# Nanobody variants against an Ssb-like OB fold protein

The target is the single-stranded DNA binding protein Ssb-like OB fold domain-containing protein from the TACK group.

Target sequence: MYGQGKKPMKLNDLRPGMEHVNLRVKLVSLEEPREVETSYGITHVLVEGLVEDDSGKMGLTVWNERIEQLGRVKVGENVELKDCFVTSFKGVLSVNVGRDSEISTSDSANES

Starting nanobody, numbered sequentially along the chain: ELQLVESGGGLVQAGGSLTVSCAASGFTFSNYDMGWSRQAPGKERELVAGLSTDDSTTYADTVKGRFTISRDNAKNTLYLQMNSLKPEDTAMYYCARIILLPRFGTDDIYWGQGTQVTVSG

Computed backbone of the complex, before any changes:
Amino acid sequence: MYGQGKKPMKLNDLRPGMEHVNLRVKLVSLEEPREVETSYGITHVLVEGLVEDDSGKMGLTVWNERIEQLGRVKVGENVELKDCFVTSFKGVLSVNVGRDSEISTSDSANES
Amino acid sequence: ELQLVESGGGLVQAGGSLTVSCAASGFTFSNYDMGWSRQAPGKERELVAGLSTDDSTTYADTVKGRFTISRDNAKNTLYLQMNSLKPEDTAMYYCARIILLPRFGTDDIYWGQGTQVTVSG
């Protein structure tokens, strides 16, 4: 579907465990990349950030090789996040850009 | 709903081989680190093997070279192939899904119900 009949999802619509989530959000902040290790000794590299839309703000985590896609966007821009998943801990939700996810700019043709 | 269901446990003679499986449902398997842990009677759970989303593996020293963790993302199934089994490998084997929570400096682990492996002789 080419966008006809789609309803955009808002941050306040997100619930724990949602997958294949598509969002259009403003990229508010990005932290420096950091390396973390699980209790099983597995290492990941991640970038944490903050996104917002007209419904709220939410934490963002960009995992491993997907970090390279942050070179497509800049803080302050509206971005499209495709095929993300939602995690929660103690009631706090985060949007995750993982292995099957994609980050791209939105509305770039209208801003030229 | 989130489920981890282990199977394939049983009785095996020392020196033998056994593969245990973990069928996962309710989440996209390839987005999460997975692992195996075990618990012998009267002991704490201990790590056996881990498998990351990028195919990196970790193993406890006591099983390294004998056990192999793997997955089939199309079937949402995690495997542990155990070779050269020893009586000290006797334990309940648990599948784990690991959620790294970087904002809280910890991870969270969802456990299955376990499958018993008993190594005799």
């Amino acid at each position: 579907m080419y966008g006809q009949g789609k309803k955009p999802m808002k941050l306040n619509d997100l619930r724990p465990g949602m997958e294949h989530v598509n969002l259009r959000v403003k990229l508010v902040s990005l932290e420096e990349p950091r390396e973390v290790e699980t209790s099983y000794g597995i290492t990941h590299v991640l970038v944490e950030g903050l996104v917002e839309d007209d419904s709220g703000k939410m934490g963002l985590t960009v995992w491993n090789e997907r970090i390279e896609q942050l070179g497509r966007v800049k803080v302050g821009e509206n971005v499209e996040l495709k095929d993300c998943f939602v995690t929660s801990f103690k009631g706090v939700l985060s949007v995750n850009v993982g292995r099957d996810s994609e980050i791209s700019t939105s509305d770039s043709a209208n801003e030229s | 709903e989130l489920q981890l269901v282990e199977s394939g446990g049983g009785l095996v003679q020392a020196g033998g081989s056994l593969t245990v499986s973990c069928a996962a449902s309710g989440f996209t398997f390839s987005n999460y680190d997975m692992g195996w842990s075990r618990q012998a009677p009267g002991k704490e759970r201990e790590l056996v093997a881990g498998l990351s989303t990028d195919d990196s593996t970790t193993y406890a020293d006591t099983v390294k070279g004998r056990f192999t963790i793997s997955r089939d993302n199309a079937k949402n199934t995690l495997y542990l192939q155990m070779n050269s089994l020893k009586p000290e490998d006797t334990a309940m084997y648990y599948c784990a899904r690991i959620i790294l929570l970087p904002r809280f400096g910890t991870d969270d682990i969802y456990w299955g119900q376990g499958t018993q492996v008993t190594v005799s002789g």

All structures and binding outcomes here are predicted, not measured.

## CDR2 and CDR3 around the target's Ser39–Tyr40 loop and Phe89

The first candidate changes the binder's aspartate 55 to glycine, threonine 58 to valine and isoleucine 99 to alanine. Asp55 has no stable contact, Thr58 hydrogen-bonds to the target's Tyr40 backbone and rests on Gly41, and Ile99 lies against target Thr87. In the modelled complex, the combination is affinity-neutral, so the starting design remains the incumbent. Val58 lacks the hydroxyl for that bond, and Ala99 loses touch with the target. New packing elsewhere in CDR3 may compensate.

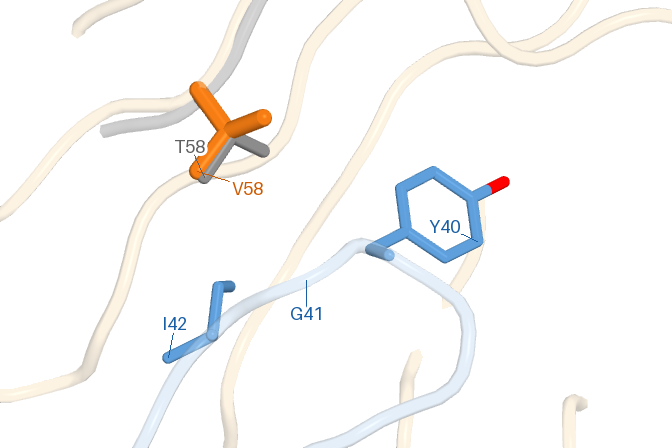
Threonine 58 to valine beside target Tyr40, Gly41 and Ile42, with the old side chain gray, the new one orange and target residues blue. Only one of the repeated predictions is pictured each time, with dashes for its possible hydrogen bonds; the text goes by what most predictions agree on, which may be fewer bonds.

The next substitution is threonine 106 to valine, at a position that only grazes target Phe89. With it, the binder is predicted to bind as before, and the incumbent stays. Val106 makes no lasting contact, which suggests that the hydroxyl contributes little here.

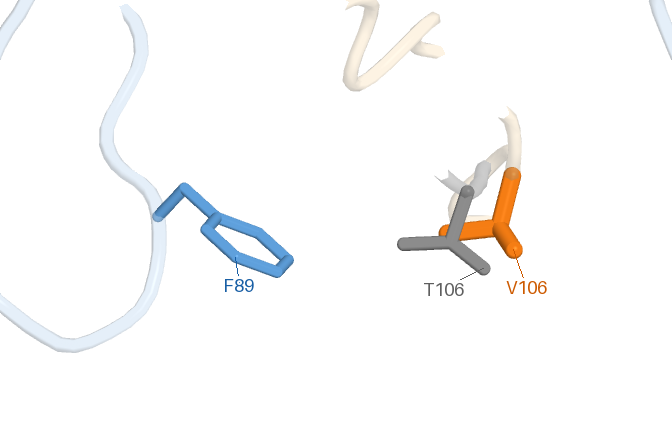
Threonine 106 to valine near target Phe89.

Aspartate 107 to threonine replaces a residue that sits against target Ser39 and hydrogen-bonds to its side chain and backbone. The modelled binder holds the target just as firmly, and Asp107 is retained. Thr107 gives up those bonds, a cost perhaps offset by binder Pro102 and Thr106 settling against target Trp63 and Phe89, respectively.

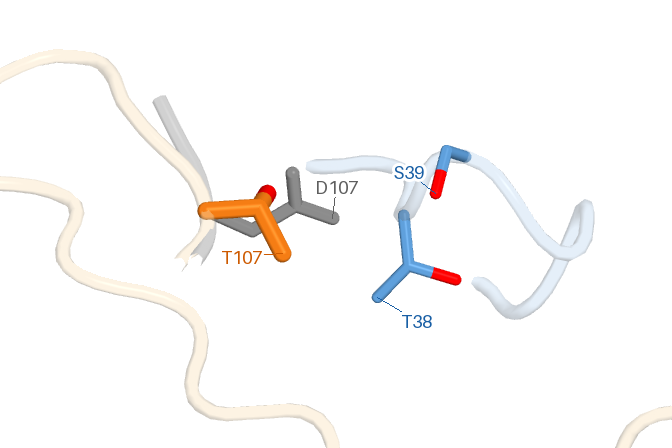
Aspartate 107 to threonine beside target Thr38 and Ser39.

## CDR3 on the target's Val36 and Trp63

Leucine 100 to proline alters a residue nestled against the target's Val36, His44 and Trp63. This candidate is predicted to be a better binder and becomes the incumbent. Pro100 keeps Val36 and Trp63 and trades His44 for Thr38. Binder Pro102 now reaches target Val36, though it loses its bond to target Arg34, and binder Arg103 gains a salt bridge to target Glu31. Proline restricts the backbone and may favor a loop shape that suits this surface.

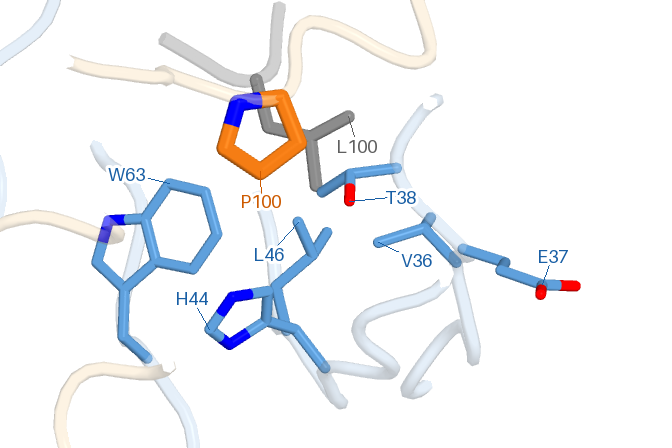
Leucine 100 to proline among target Val36, Thr38, His44 and Trp63.

Another candidate combines isoleucine 98 to phenylalanine, proline 100 to leucine and arginine 103 to proline. On the target, Ile98 touches Thr38 and Tyr40, Pro100 covers Val36, Thr38 and Trp63, and Arg103 pairs with Glu31 and Glu48. The computed binding call is a large loss, and the set is dropped. Phe98 keeps only Tyr40, Leu100 resumes its earlier contacts, and Pro103 cannot form salt bridges. Lost charge pairing is a plausible cause, but the substitutions are not separated here.

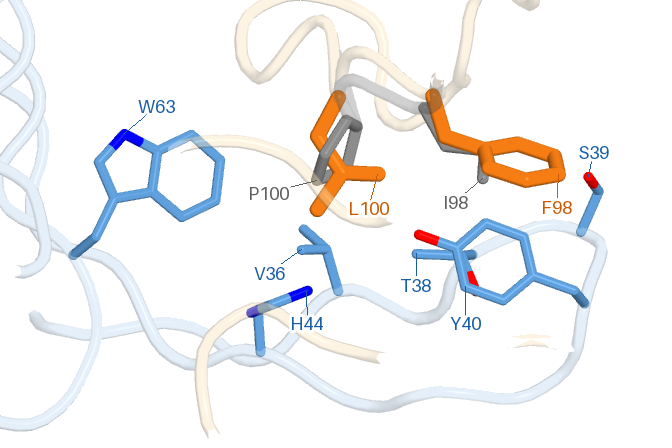
Proline 100 to leucine and isoleucine 98 to phenylalanine, with target Val36, Thr38, Tyr40, His44 and Trp63.

## CDR1 and the neighboring loops

Serine 30 to glycine removes a side chain that just brushes target Arg99 and Asp100. The substitution is predicted to enhance affinity and is carried forward. Gly30 still only skims Arg99, while binder Tyr32 gains contact with target Thr87. Glycine's backbone freedom may let CDR1 settle better, since its own contacts explain little.

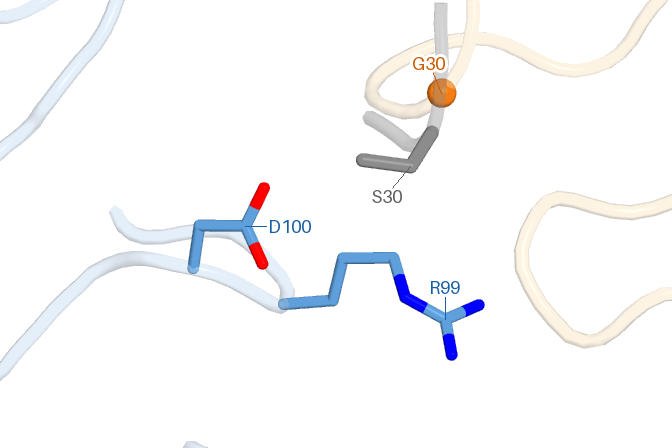
Serine 30 to glycine near target Arg99 and Asp100.

Asparagine 31 to glutamine, threonine 58 to tryptophan and aspartate 107 to tyrosine come together. On the target, Asn31 meets Phe85, Thr58 meets Tyr40 and Gly41, and Asp107 meets Thr38 and Ser39. With these in place, the binder is expected to bind as before, so the incumbent stands. Gln31 keeps Phe85, both new rings lie against Tyr40, and Tyr107 still bonds to the Ser39 backbone. Added aromatic packing may balance the lost hydrogen bonds.

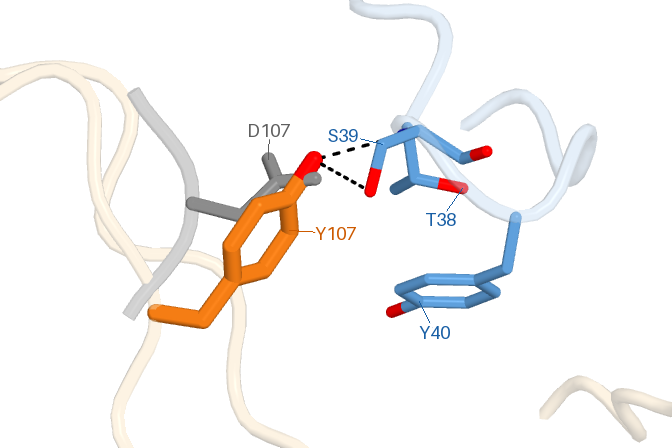
Aspartate 107 to tyrosine beside target Thr38, Ser39 and Tyr40.

Proline 100 to leucine, now alone, replaces the ring lying on target Val36, Thr38 and Trp63. The modelled binder holds the target less firmly, and proline stays. Leu100 touches the same residues, but other contacts lapse, including binder Pro102 on target Val36. This points to an effect on loop shape.

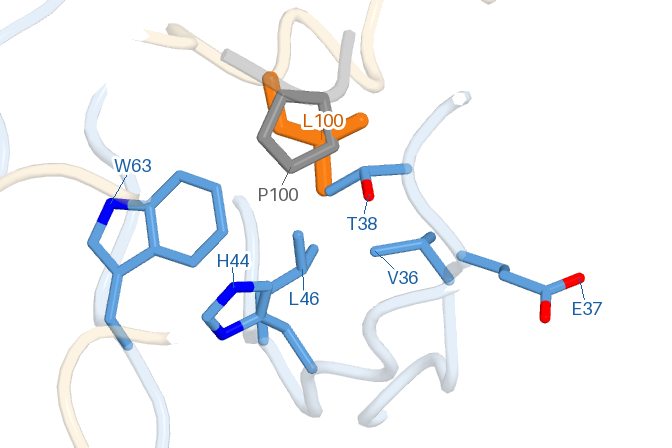
Proline 100 to leucine among target Val36, Thr38 and Trp63.

Tyrosine 32 to tryptophan enlarges a ring that rests on target Phe85 and Thr87. The prediction is a poorer binder than the incumbent, so Tyr32 is kept. Trp32 retains both partners and CDR3 even gains some packing, so the contacts do not explain the decline.

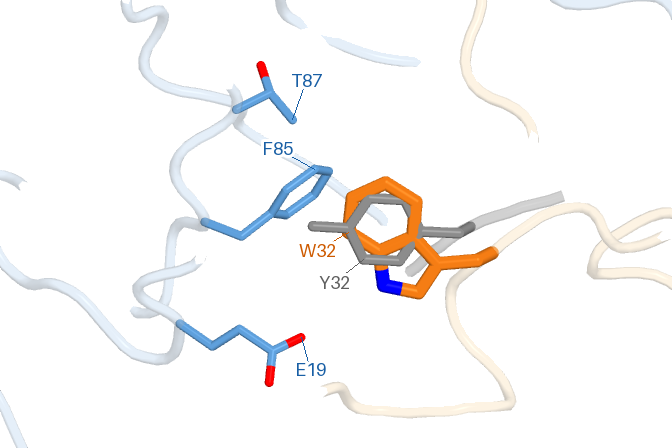
Tyrosine 32 to tryptophan with target Glu19, Phe85 and Thr87.

## Polar contacts at the target's Glu48, His44 and Ser39

Arginine 103 to glutamate reverses the charge of a residue lying against target Glu48. The computed binding call is a loss, and arginine remains. Glu103 places a negative charge close to that of Glu48, so repulsion is the likely reason.

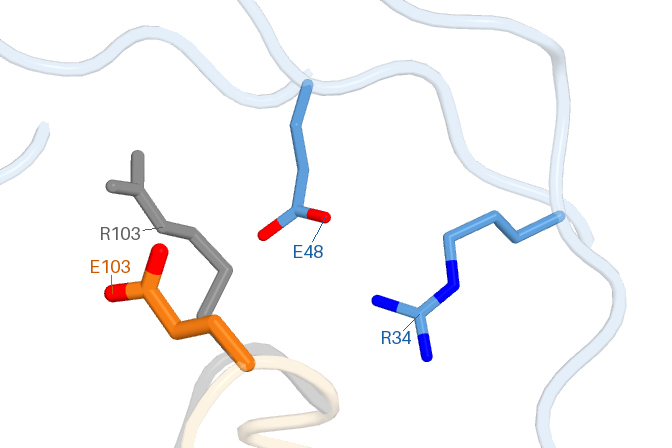
Arginine 103 to glutamate near target Arg34 and Glu48.

The next candidate changes aspartate 33 to methionine, threonine 58 to asparagine and threonine 106 to tryptophan. On the target, Asp33 touches Ile42 and hydrogen-bonds to His44, Thr58 bonds to the Tyr40 backbone, and Thr106 leans on Phe89. The combination is predicted to reduce affinity sharply and is set aside. The binder cannot be placed reliably on the target, so no new contacts can be described and no single substitution blamed.

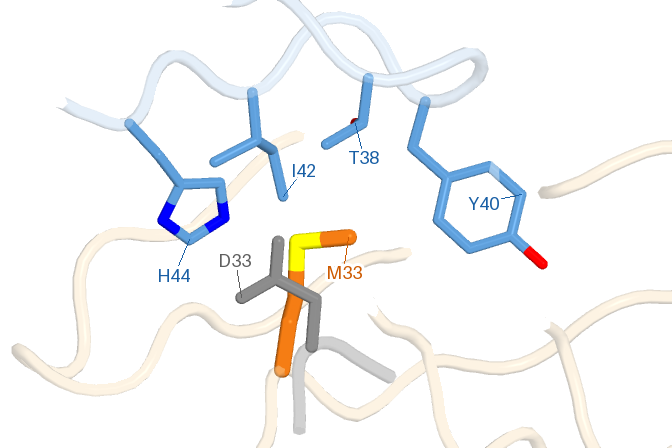
Aspartate 33 to methionine with target Thr38, Tyr40, Ile42 and His44.

Aspartate 107 to glutamate lengthens an acidic side chain that touches target Thr38 and hydrogen-bonds to Ser39. The resulting binder is predicted to bind more tightly and becomes the incumbent. Glu107 keeps the bonds to the side chain and backbone of Ser39, and its packing shifts onto that residue. The extra reach may allow better bonding geometry.

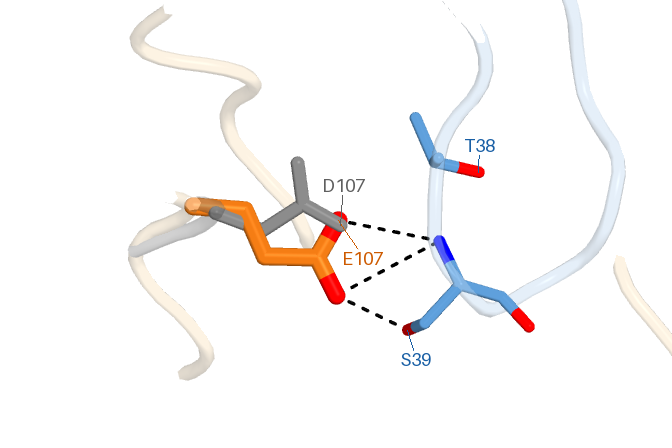
Aspartate 107 to glutamate beside target Thr38 and Ser39.

## CDR3 and CDR2 along the target's Arg34–Glu48 stretch

Proline 100 to leucine is next tested alongside Glu107, with the proline still on target Val36, Thr38 and Trp63. The computed hold on the target is less firm, and the incumbent stays. Leu100 keeps those partners, but binder Pro102 leaves target Arg34 and Val36 for Trp63, again suggesting a change in how the loop sits.

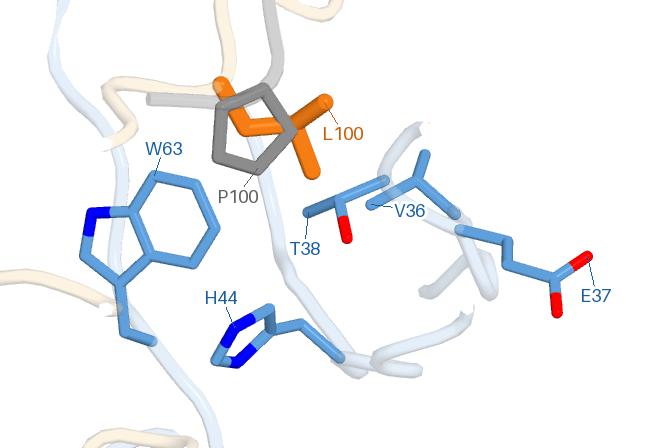
Proline 100 to leucine with target Val36, Thr38, His44 and Trp63.

Glutamate 107 to serine shortens the side chain bonded to target Ser39. This is predicted to be a far poorer binder, so Glu107 is kept. Ser107 scarcely reaches target Thr38 and Ser39, and the hydrogen bonds disappear. Their loss probably matters, although threonine shed them without penalty in the starting design, where other contacts may have compensated.

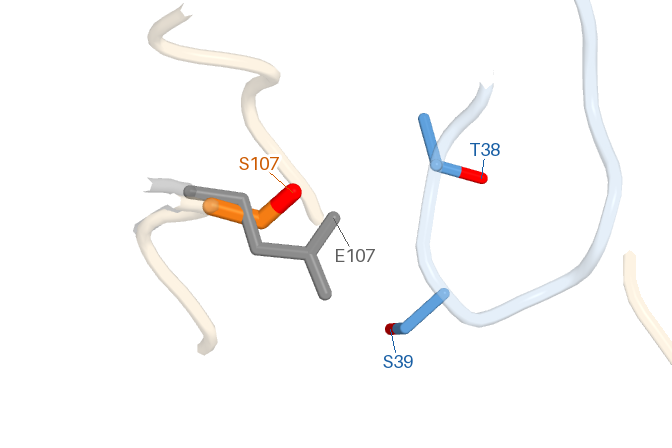
Glutamate 107 to serine beside target Thr38 and Ser39.

Arginine 103 to proline replaces a residue that forms a salt bridge with target Glu48 and hydrogen-bonds to the target's Leu60 backbone. The predicted binding call is a large loss, leaving the incumbent in place. Pro103 makes only glancing contact with target Arg34 and Glu48. Like glutamate, it cannot supply the positive charge this site appears to favor, and it may also distort the loop.

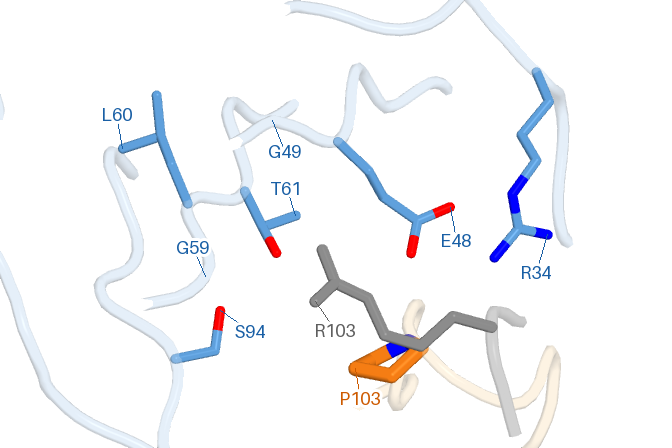
Arginine 103 to proline with target Arg34, Glu48, Leu60 and Thr61.

Serine 56 to arginine is combined with isoleucine 98 to valine and proline 100 to leucine. Ser56 has no consistent partner, Ile98 touches target Thr38 and Tyr40, and Pro100 covers target Val36, Thr38 and Trp63. In the modelled complex the set enhances affinity, and it becomes the incumbent. Arg56 hydrogen-bonds to the target's Thr43 backbone, Val98 keeps isoleucine's partners, and Leu100 adds target His44. Binder Ala96 also meets target Tyr40. Since leucine alone is unfavorable, the gain presumably comes from the other substitutions or from the combination, but no candidate isolates them.

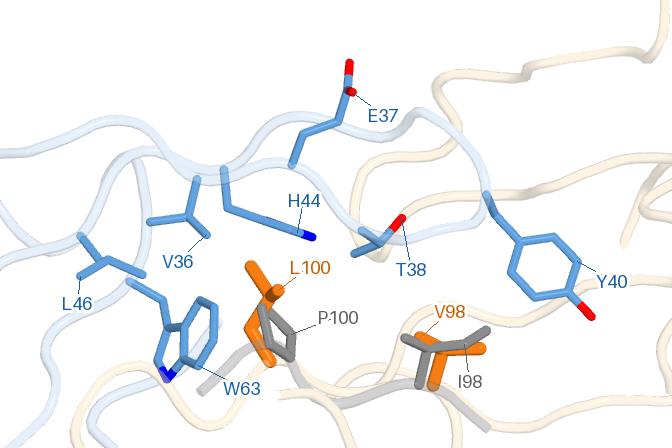
Proline 100 to leucine and isoleucine 98 to valine, with target Val36, Thr38, Tyr40, His44 and Trp63.

## The whole interface

That last candidate is the best overall: ELQLVESGGGLVQAGGSLTVSCAASGFTFGNYDMGWSRQAPGKERELVAGLSTDDRTTYADTVKGRFTISRDNAKNTLYLQMNSLKPEDTAMYYCARVILLPRFGTEDIYWGQGTQVTVSG

It differs from the start by serine 30 to glycine, serine 56 to arginine, isoleucine 98 to valine and aspartate 107 to glutamate, with position 100 back at leucine. It is predicted to bind far better than the start, and its interface is modelled with confidence.

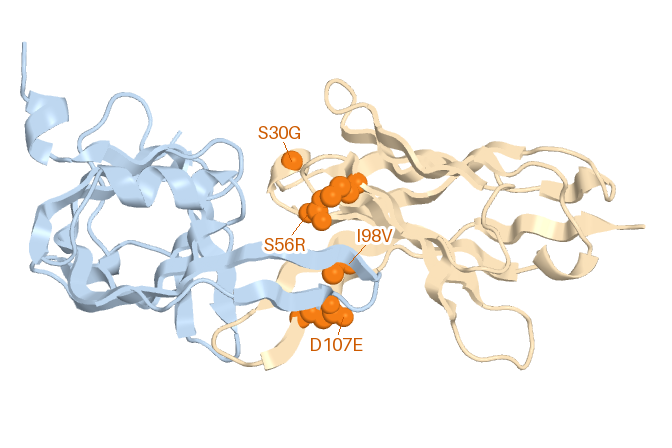
The final complex, with the target pale blue, the binder pale orange and side chains that differ from the start as orange spheres.

The predictions favor a nonpolar CDR3 core. Binder position 98 places an aliphatic side chain on target Thr38 and Tyr40, position 100 covers target Val36 and Trp63, and binder Leu101 and Phe104, never varied, meet target Phe89. Proline is preferred at 100 in every single-substitution comparison, while leucine succeeds alongside Arg56 and Val98.

Around that core, the models favor arginine at 103 facing target Glu48, glutamate at 107 reaching target Ser39, glycine at 30, and tyrosine at 32 on target Phe85. The best design also keeps the hydrogen bonds from binder Asp33 and Thr58 and adds one from Arg56. The predictions argue against glutamate or proline at 103, serine at 107, tryptophan at 32, and the combination of Met33, Asn58 and Trp106.